The surface this binder covers is a patch of β-strands bearing mostly hydrophobic side chains, bordered by loops that carry charged and polar ones. It belongs to a fimbria/pilus outer membrane usher protein from an unclassified Providencia.

The target sequence, possibly a single domain of that protein, is: MAHLLFTRGGGAIPSRYLGDTFAIVEAEGGEGASISSWSNIVLNKHGQAVVPSLMPYQYNTLYLDSQNMSSDVEIDNNMAKVAPYAGTAVLVKFNTQKGINISYRILLQDKSAIPFGSDVYDSSNNKIGLVGQGGLVHFISQSDSGTIFIKWGDKENQRCKLDYSISNKNTVFDSICYFY

The starting design is a 74-residue minibinder: SRRMRLIVKRPLGEDNSRFTIEYESDDPDDPPPDLEARVPGVRVLSQDDNRLEAIVPRSRRIEAAEAALELFND

The predicted pose of the binder on its target:
């Protein structure tokens, strides 16, 4: 907690110059997260907070504790380092992603089972999961609606799609996957 | 809803700092927030729909930054 005094033109600069350096922290969707520093500073409803008393001209390490954030929000990392100029404010941004957990128990339109281990893709052709026992599929989406594609071969009878739209969290939905 | 960015440049002297607040407005008919009313000793030099320039006493920098987050992010 020591503040450095700098001499400037034959006089000491008051140590409050050194204590006036602060960060603005931003984590989108991070309401309720806290900064583990000298005090628990909690991000507001916009995912922002003021972190006072940074040390100028050296790295300050800020830790984001995500324990009290929404379960739908994931952070890419929980640590940031910043080395500000004295008396300035710096922006420290923690990257976040919305992650909605979606679960379906799926049959094909002919009521047959989808092969265990079939690949699940999103509309951007990213692999997002696998078909489990009993046709159970768990995946993460940034939206509460969309389309998934399930593939176990290259033929038309070896691929299907499901349009999903969820209204309730923490529910395993039953649905039909349609050949396309 | 509004998004804002606060810029605090090097002090102009021993007792004051210059704040620049860049912000977005979702409703151009809303009156701009009044930082002077919220934080004693702040002097707004200019303000338009997207930008505020102010002189902030150094002893009130944290208070003014917190007020800006409340006022310019609705």
């Amino acid at each position: 907690m020591a503040h450095l005094l700098f001499t400037r033109g034959g006089g000491a600069i008051p140590s409050r110059y050194l204590g006036d350096t602060f960060a603005i922290v931003e984590a989108e969707g991070g309401e309720g997260a806290s900064i583990s520093s000298w005090s628990n500073i909690v991000l507001n409803k916009h995912g922002q907070a003021v972190v006072p008393s940074l040390m100028p001209y050296q790295y300050n390490t800020l830790y984001l504790d995500s324990q009290n954030m929404s379960s739908d929000v994931e952070i890419d990392n929980n640590m940031a380092k910043v080395a500000p100029y004295a008396g300035t404010a710096v922006l420290v941004k923690f990257n976040t992603q919305k992650g909605i957990n979606i679960s379906y128990r799926i049959l094909l339109q002919d009521k047959s089972a989808i092969p265990f281990g079939s690949d699940v893709y999103d509309s951007s052709n990213n692999k997002i999961g696998l078909v489990g026992q009993g046709g159970l599929v768990h995946f993460i989406s940034q939206s509460d609606s969309g389309t998934i594609f399930i593939k176990w071969g290259d033929k038309e009878n070896q691929r299907c799609k499901l349009d999903y739209s969820i209204s309730n969290k923490n529910t395993v939905f039953d649905s039909i996957c349609y050949f396309y | 809803s509004r998004r804002m960015r606060l810029i605090v440049k090097r002090p102009l002297g021993e007792d004051n700092s210059r704040f620049t607040i860049e912000y977005e407005s979702d409703d151009p008919d809303d009156p701009p927030p009044d930082l002077e009313a919220r934080v004693p000793g702040v002097r707004v030099l200019s303000q338009d729909d997207n930008r505020l320039e102010a002189i902030v006493p150094r002893s009130r920098r944290i208070e003014a930054a917190e007020a800006a987050l409340e006022l310019f992010n609705d």

All structures here, and all effects on binding, are computed rather than measured. Each candidate is made from, and compared with, the parent sequence, meaning the best design so far.

The first candidate carries D15N, which is predicted to make the binder stick less tightly. The binder's loop residue Asp15 only grazes the target's Tyr17, yet with asparagine the complex has no reliable arrangement. Losing a negative charge may matter, but so faint a contact does not explain the result.

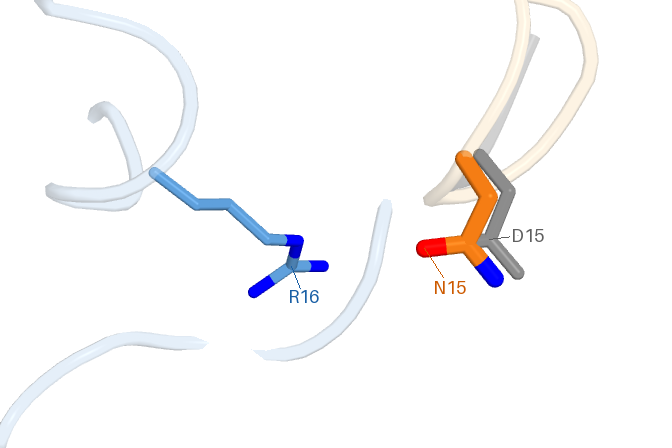
D15N near the target's Arg16, with the old side chain gray, the new one orange and target residues blue. Each close-up shows one of several predicted models, with close polar atoms joined by dashes; some don't hold up in repeat predictions, and the text doesn't count them.

The next candidate combines E14A, R61L and L69E, and in the model it appears worse at binding. In the parent sequence, Glu14 contacts the target's Tyr17, Arg61 forms a salt bridge with the target's Asp20, and Leu69 lies against the target's Ile24, Gln48 and Ala49. The variant cannot be placed with confidence. A carboxylate in leucine's largely nonpolar seat is plausibly costly, though the three effects cannot be separated.

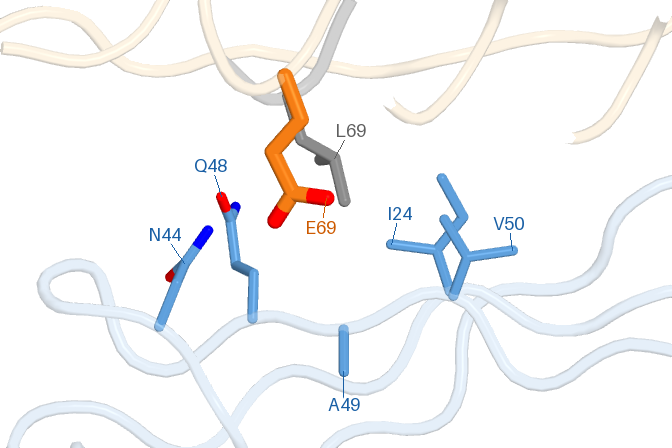
L69E laid onto the parent pose, among the target's Ile24, Asn44, Gln48, Ala49 and Val50.

E66P, placed in the parent sequence, shifts predicted binding unfavorably. Glu66 sits in the binder's first helix and rests on the target's Val50, whereas the proline variant finds no convincing fit. Proline lacks the amide hydrogen that a helix uses for hydrogen bonding, so it probably distorts this contact surface.

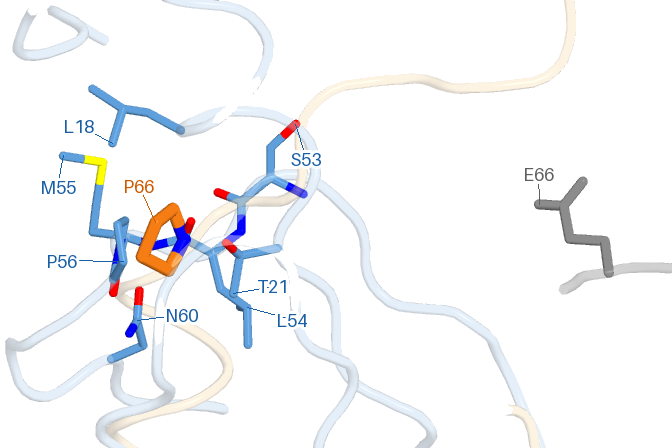
E66P laid onto the parent pose, with target residues including Leu18, Thr21 and Ser53.

L69A is likely detrimental to modelled binding. Trimming the binder's Leu69 removes most of the side chain that reaches the target's Ile24, Gln48 and Ala49, and the docking becomes uncertain. This single substitution suggests that the helix needs hydrophobic bulk here.

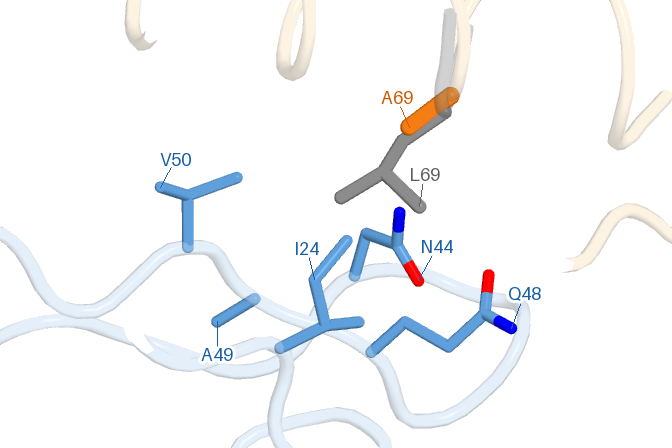
L69A laid onto the parent pose, beside the target's Ile24, Gln48, Ala49 and Val50.

Together, R10Q, R58K and N73Y weaken the computed association. The binder's Arg10 only skims the target, but its Arg58 pairs with the target's Asp20, and its Asn73 hydrogen-bonds to the target's His46 and Gln48. No dependable complex emerges afterwards. Lysine keeps the charge but loses arginine's forked hydrogen-bonding group, and tyrosine is much bulkier than asparagine, so either could contribute.

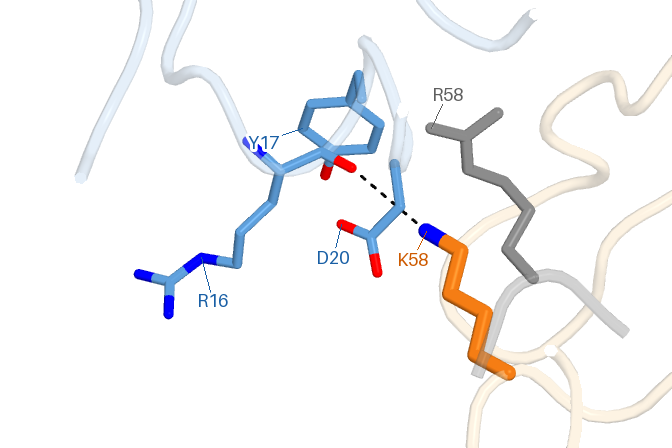
R58K beside the target's Arg16, Tyr17 and Asp20.

E14I, F19L and R58K, taken as a set, are predicted to loosen the binder's grip. Beforehand, the binder's Glu14 lies against the target's Tyr17, and Phe19, on the binder's second strand, brushes the target's Phe22. The new contacts are too uncertain to read. Both candidates with R58K fare worse, but neither isolates it.

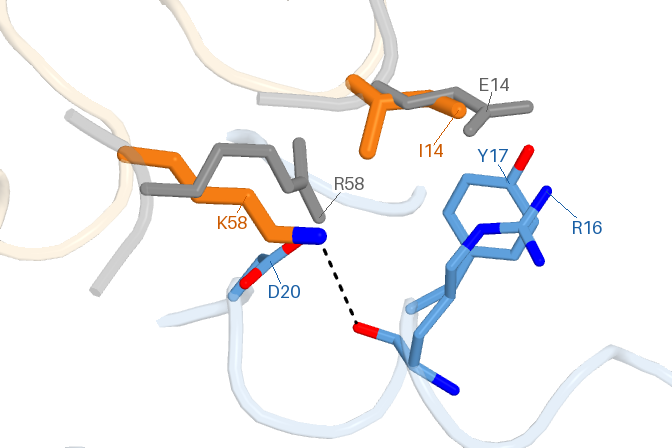
R58K and E14I with the target's Arg16, Tyr17 and Asp20.

In the model, A65L appears to leave the binder worse at binding. Ala65 points from the binder's helix onto the target's Phe22 and Val50, and with leucine there is no well-defined pose. The surroundings are hydrophobic, but presumably there is room for little more than a methyl group.

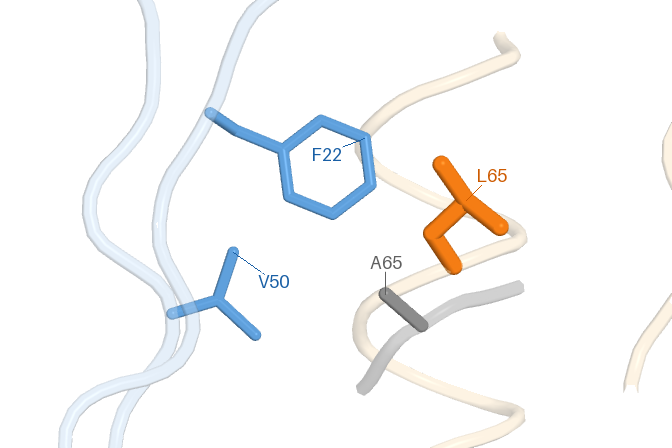
A65L against the target's Phe22 and Val50.

K9A shifts computed binding favorably. Lys9, on the binder's first strand, hardly reaches the target's Gly87 and Thr88, whereas Ala9 packs against the target's Phe22. The neighboring contacts reorganize: the binder's Leu6 and Val8 leave that ring, its Phe19 settles onto it, and its Ile7 meets the target's Ile24. Removing a long, charged side chain seems to let the strand sit better on the hydrophobic patch. K9A is carried forward.

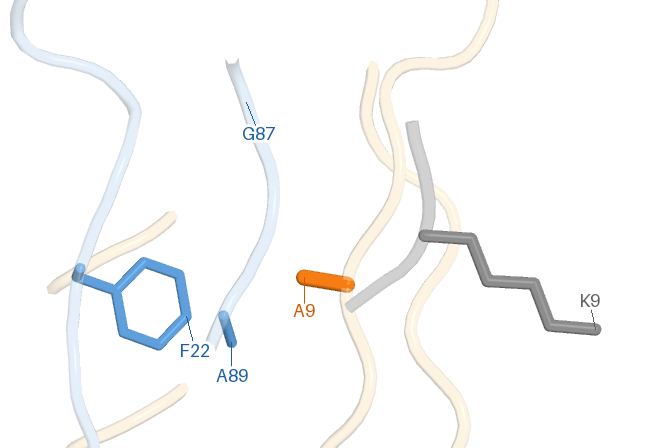
K9A, with the old binder laid onto the new pose, near the target's Phe22, Gly87 and Ala89.

R61E is expected to be strongly detrimental to binding. In the new parent sequence, the helix residue Arg61 forms a salt bridge with the target's Asp20, leans on its Phe22, and hydrogen-bonds to its backbone at Asp20 and Gly87. The glutamate variant has no trustworthy placement. Repulsion between two neighboring carboxylates is the natural inference.

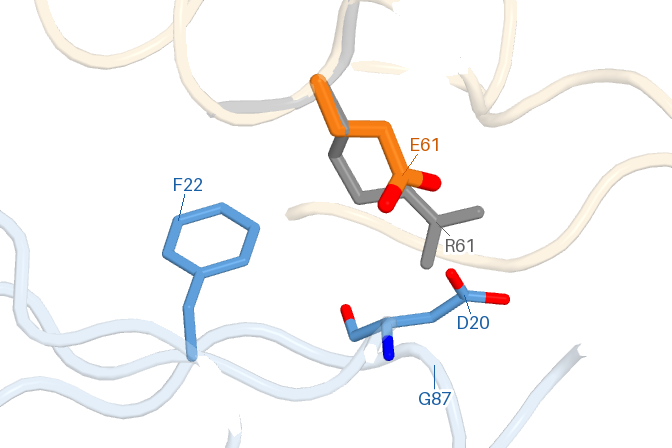
R61E laid onto the parent pose, facing the target's Asp20, Phe22 and Gly87.

R61S strengthens the predicted association. Serine gives up arginine's salt bridge and hydrogen bonds and only grazes the target's Asp20 and Phe22. Meanwhile, the binder's Ala9 gains packing against the target's Ala89, and the binder's Arg58 loses contact with the target's Arg16. A small, neutral side chain may allow a better overall fit that outweighs the lost bonds. R61S joins K9A in the parent sequence.

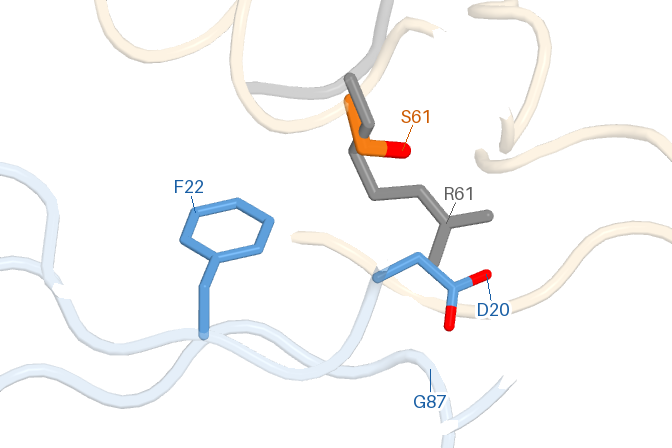
R61S with the target's Asp20, Phe22 and Gly87.

Put simply, F19E is predicted to make the binder stick far less tightly. The binder's Phe19 now packs against the target's Phe22, and with glutamate no credible complex is found. Exchanging an aromatic ring for a charge probably spoils this nonpolar contact, and might also unsettle the binder's own fold.

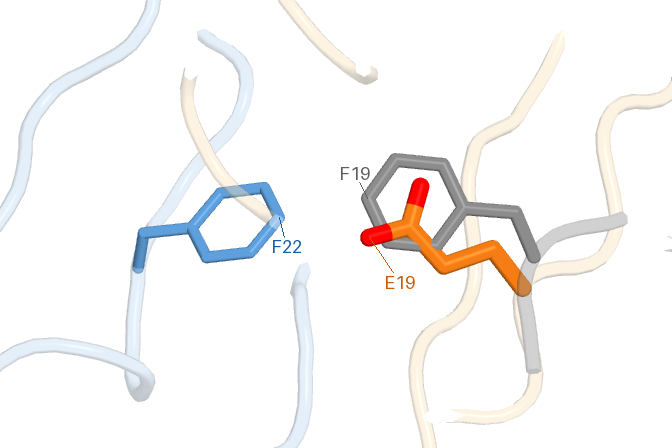
F19E next to the target's Phe22.

A9Q, I21V and A37K together appear, in the model, to leave the binder far better at binding. The binder's Ala9 packs against the target's Phe22 and Ala89 and shares a backbone hydrogen bond with the latter. Gln9 keeps the ring contact and bonds instead to the target's backbone at Asp20 and Gly87, the residues once held by the binder's Arg61. Elsewhere, the binder's Ile7 gains contact with the target's Phe22 as its own Phe19 loses it, and its Ser61 closes onto the target's Asp20.

Binder positions 21 and 37 make no lasting target contact before or after. Glutamine's neutral amide is therefore an attractive explanation, but it is not tested alone. All three substitutions are kept.

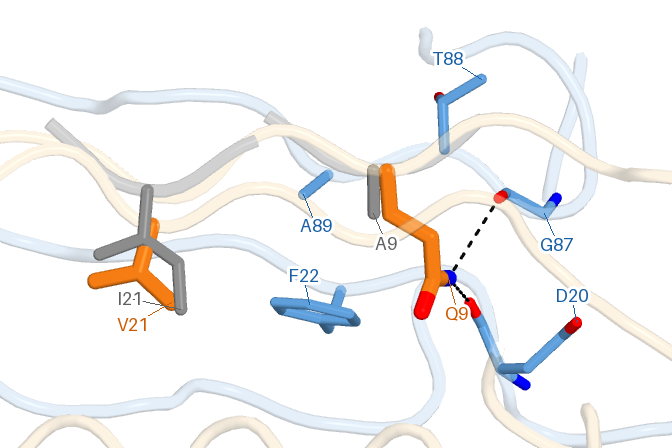
A9Q and I21V, shown with the target's Asp20, Phe22, Gly87, Thr88 and Ala89.

S61F, placed in this parent sequence, shifts predicted binding sharply for the worse. The binder's Ser61 fits against the target's Asp20, while the phenylalanine variant cannot be docked reliably. A large ring probably crowds the site, consistent with serine also outperforming arginine here.

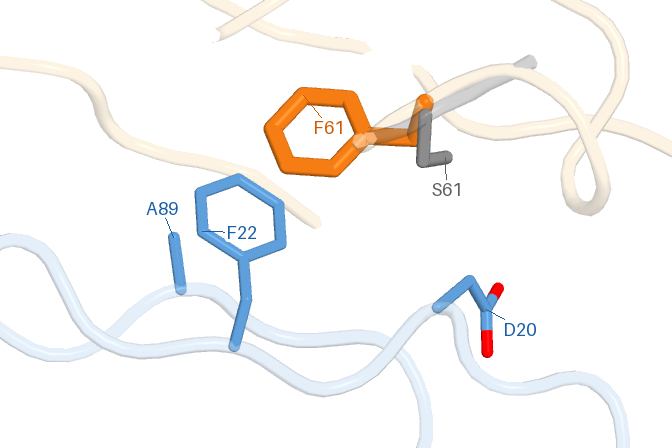
S61F laid onto the parent pose, near the target's Asp20, Phe22 and Ala89.

The combination of L6W, V8Q and L69M is expected to be highly detrimental to binding. On the binder's first strand, Leu6 just reaches the target's Leu91, Val8 has no persistent contact, and neither replacement finds a steady partner. The binder's Met69 retains leucine's contacts with the target's Gln48 and Val50 but loses the one with Ala89. The whole binder also sits differently, so the loss cannot be assigned to one substitution.

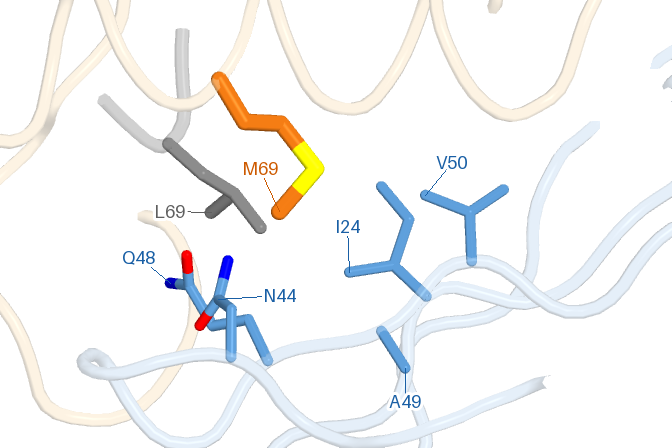
L69M among the target's Ile24, Asn44, Gln48, Ala49 and Val50.

R58H greatly weakens the computed association. The binder's Arg58 lies along the target's Leu18 and Asp20 and forms a salt bridge with the aspartate, whereas histidine rests on the target's Tyr17. Farther along the helix, the binder's Ser61 and Leu69 lose their packing against the target's Asp20 and Val50, respectively. Shorter and mostly uncharged, histidine seems unable to anchor the helix as arginine does.

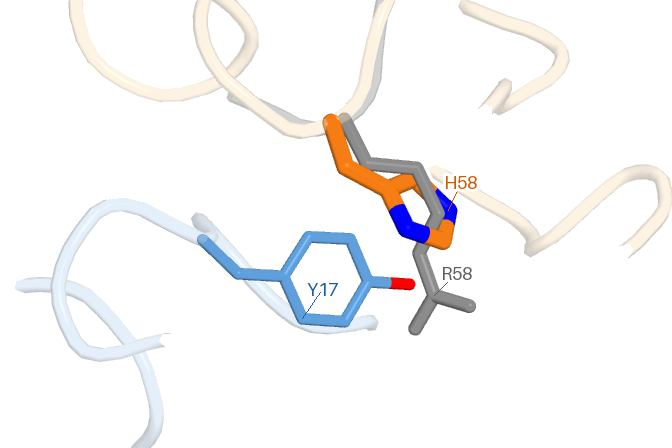
R58H, with the old binder laid onto the new pose, beside the target's Tyr17.

The best design overall carries K9Q, I21V, A37K and R61S relative to the start. It is predicted to bind far better than the starting design, through a confidently modelled interface.

Its sequence is: SRRMRLIVQRPLGEDNSRFTVEYESDDPDDPPPDLEKRVPGVRVLSQDDNRLEAIVPRSRSIEAAEAALELFND

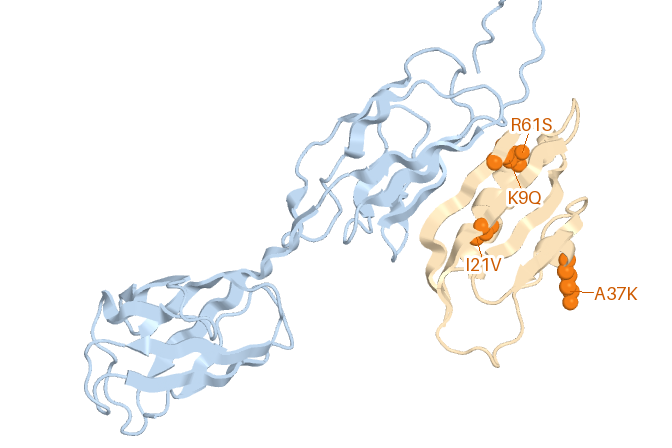
The final complex, with the target pale blue, the binder pale orange and side chains that differ from the start as orange spheres.

The predictions favor a binder that covers the target's Phe22, Ile24 and Val50 with a strand and a helix. On the binder's strand, that means hydrophobic Ile7 and an uncharged residue at position 9, where the best design's glutamine also hydrogen-bonds to the target's backbone. On the binder's helix, Ile62 and Leu69 supply nonpolar bulk, Glu66 adds packing, and position 65 does better as alanine than as leucine. At the polar rim, the target's Asp20 is best met by arginine at binder position 58 and a small, neutral serine at 61, while the binder's Asn73 hydrogen-bonds to the target's Gln48.

In the binder, the predictions argue against an acidic or bulky side chain at 61, glutamate in place of Phe19, histidine at 58, proline at 66 and a truncated side chain at 69. They also favor keeping the binder's Asp15, for reasons the contacts leave open.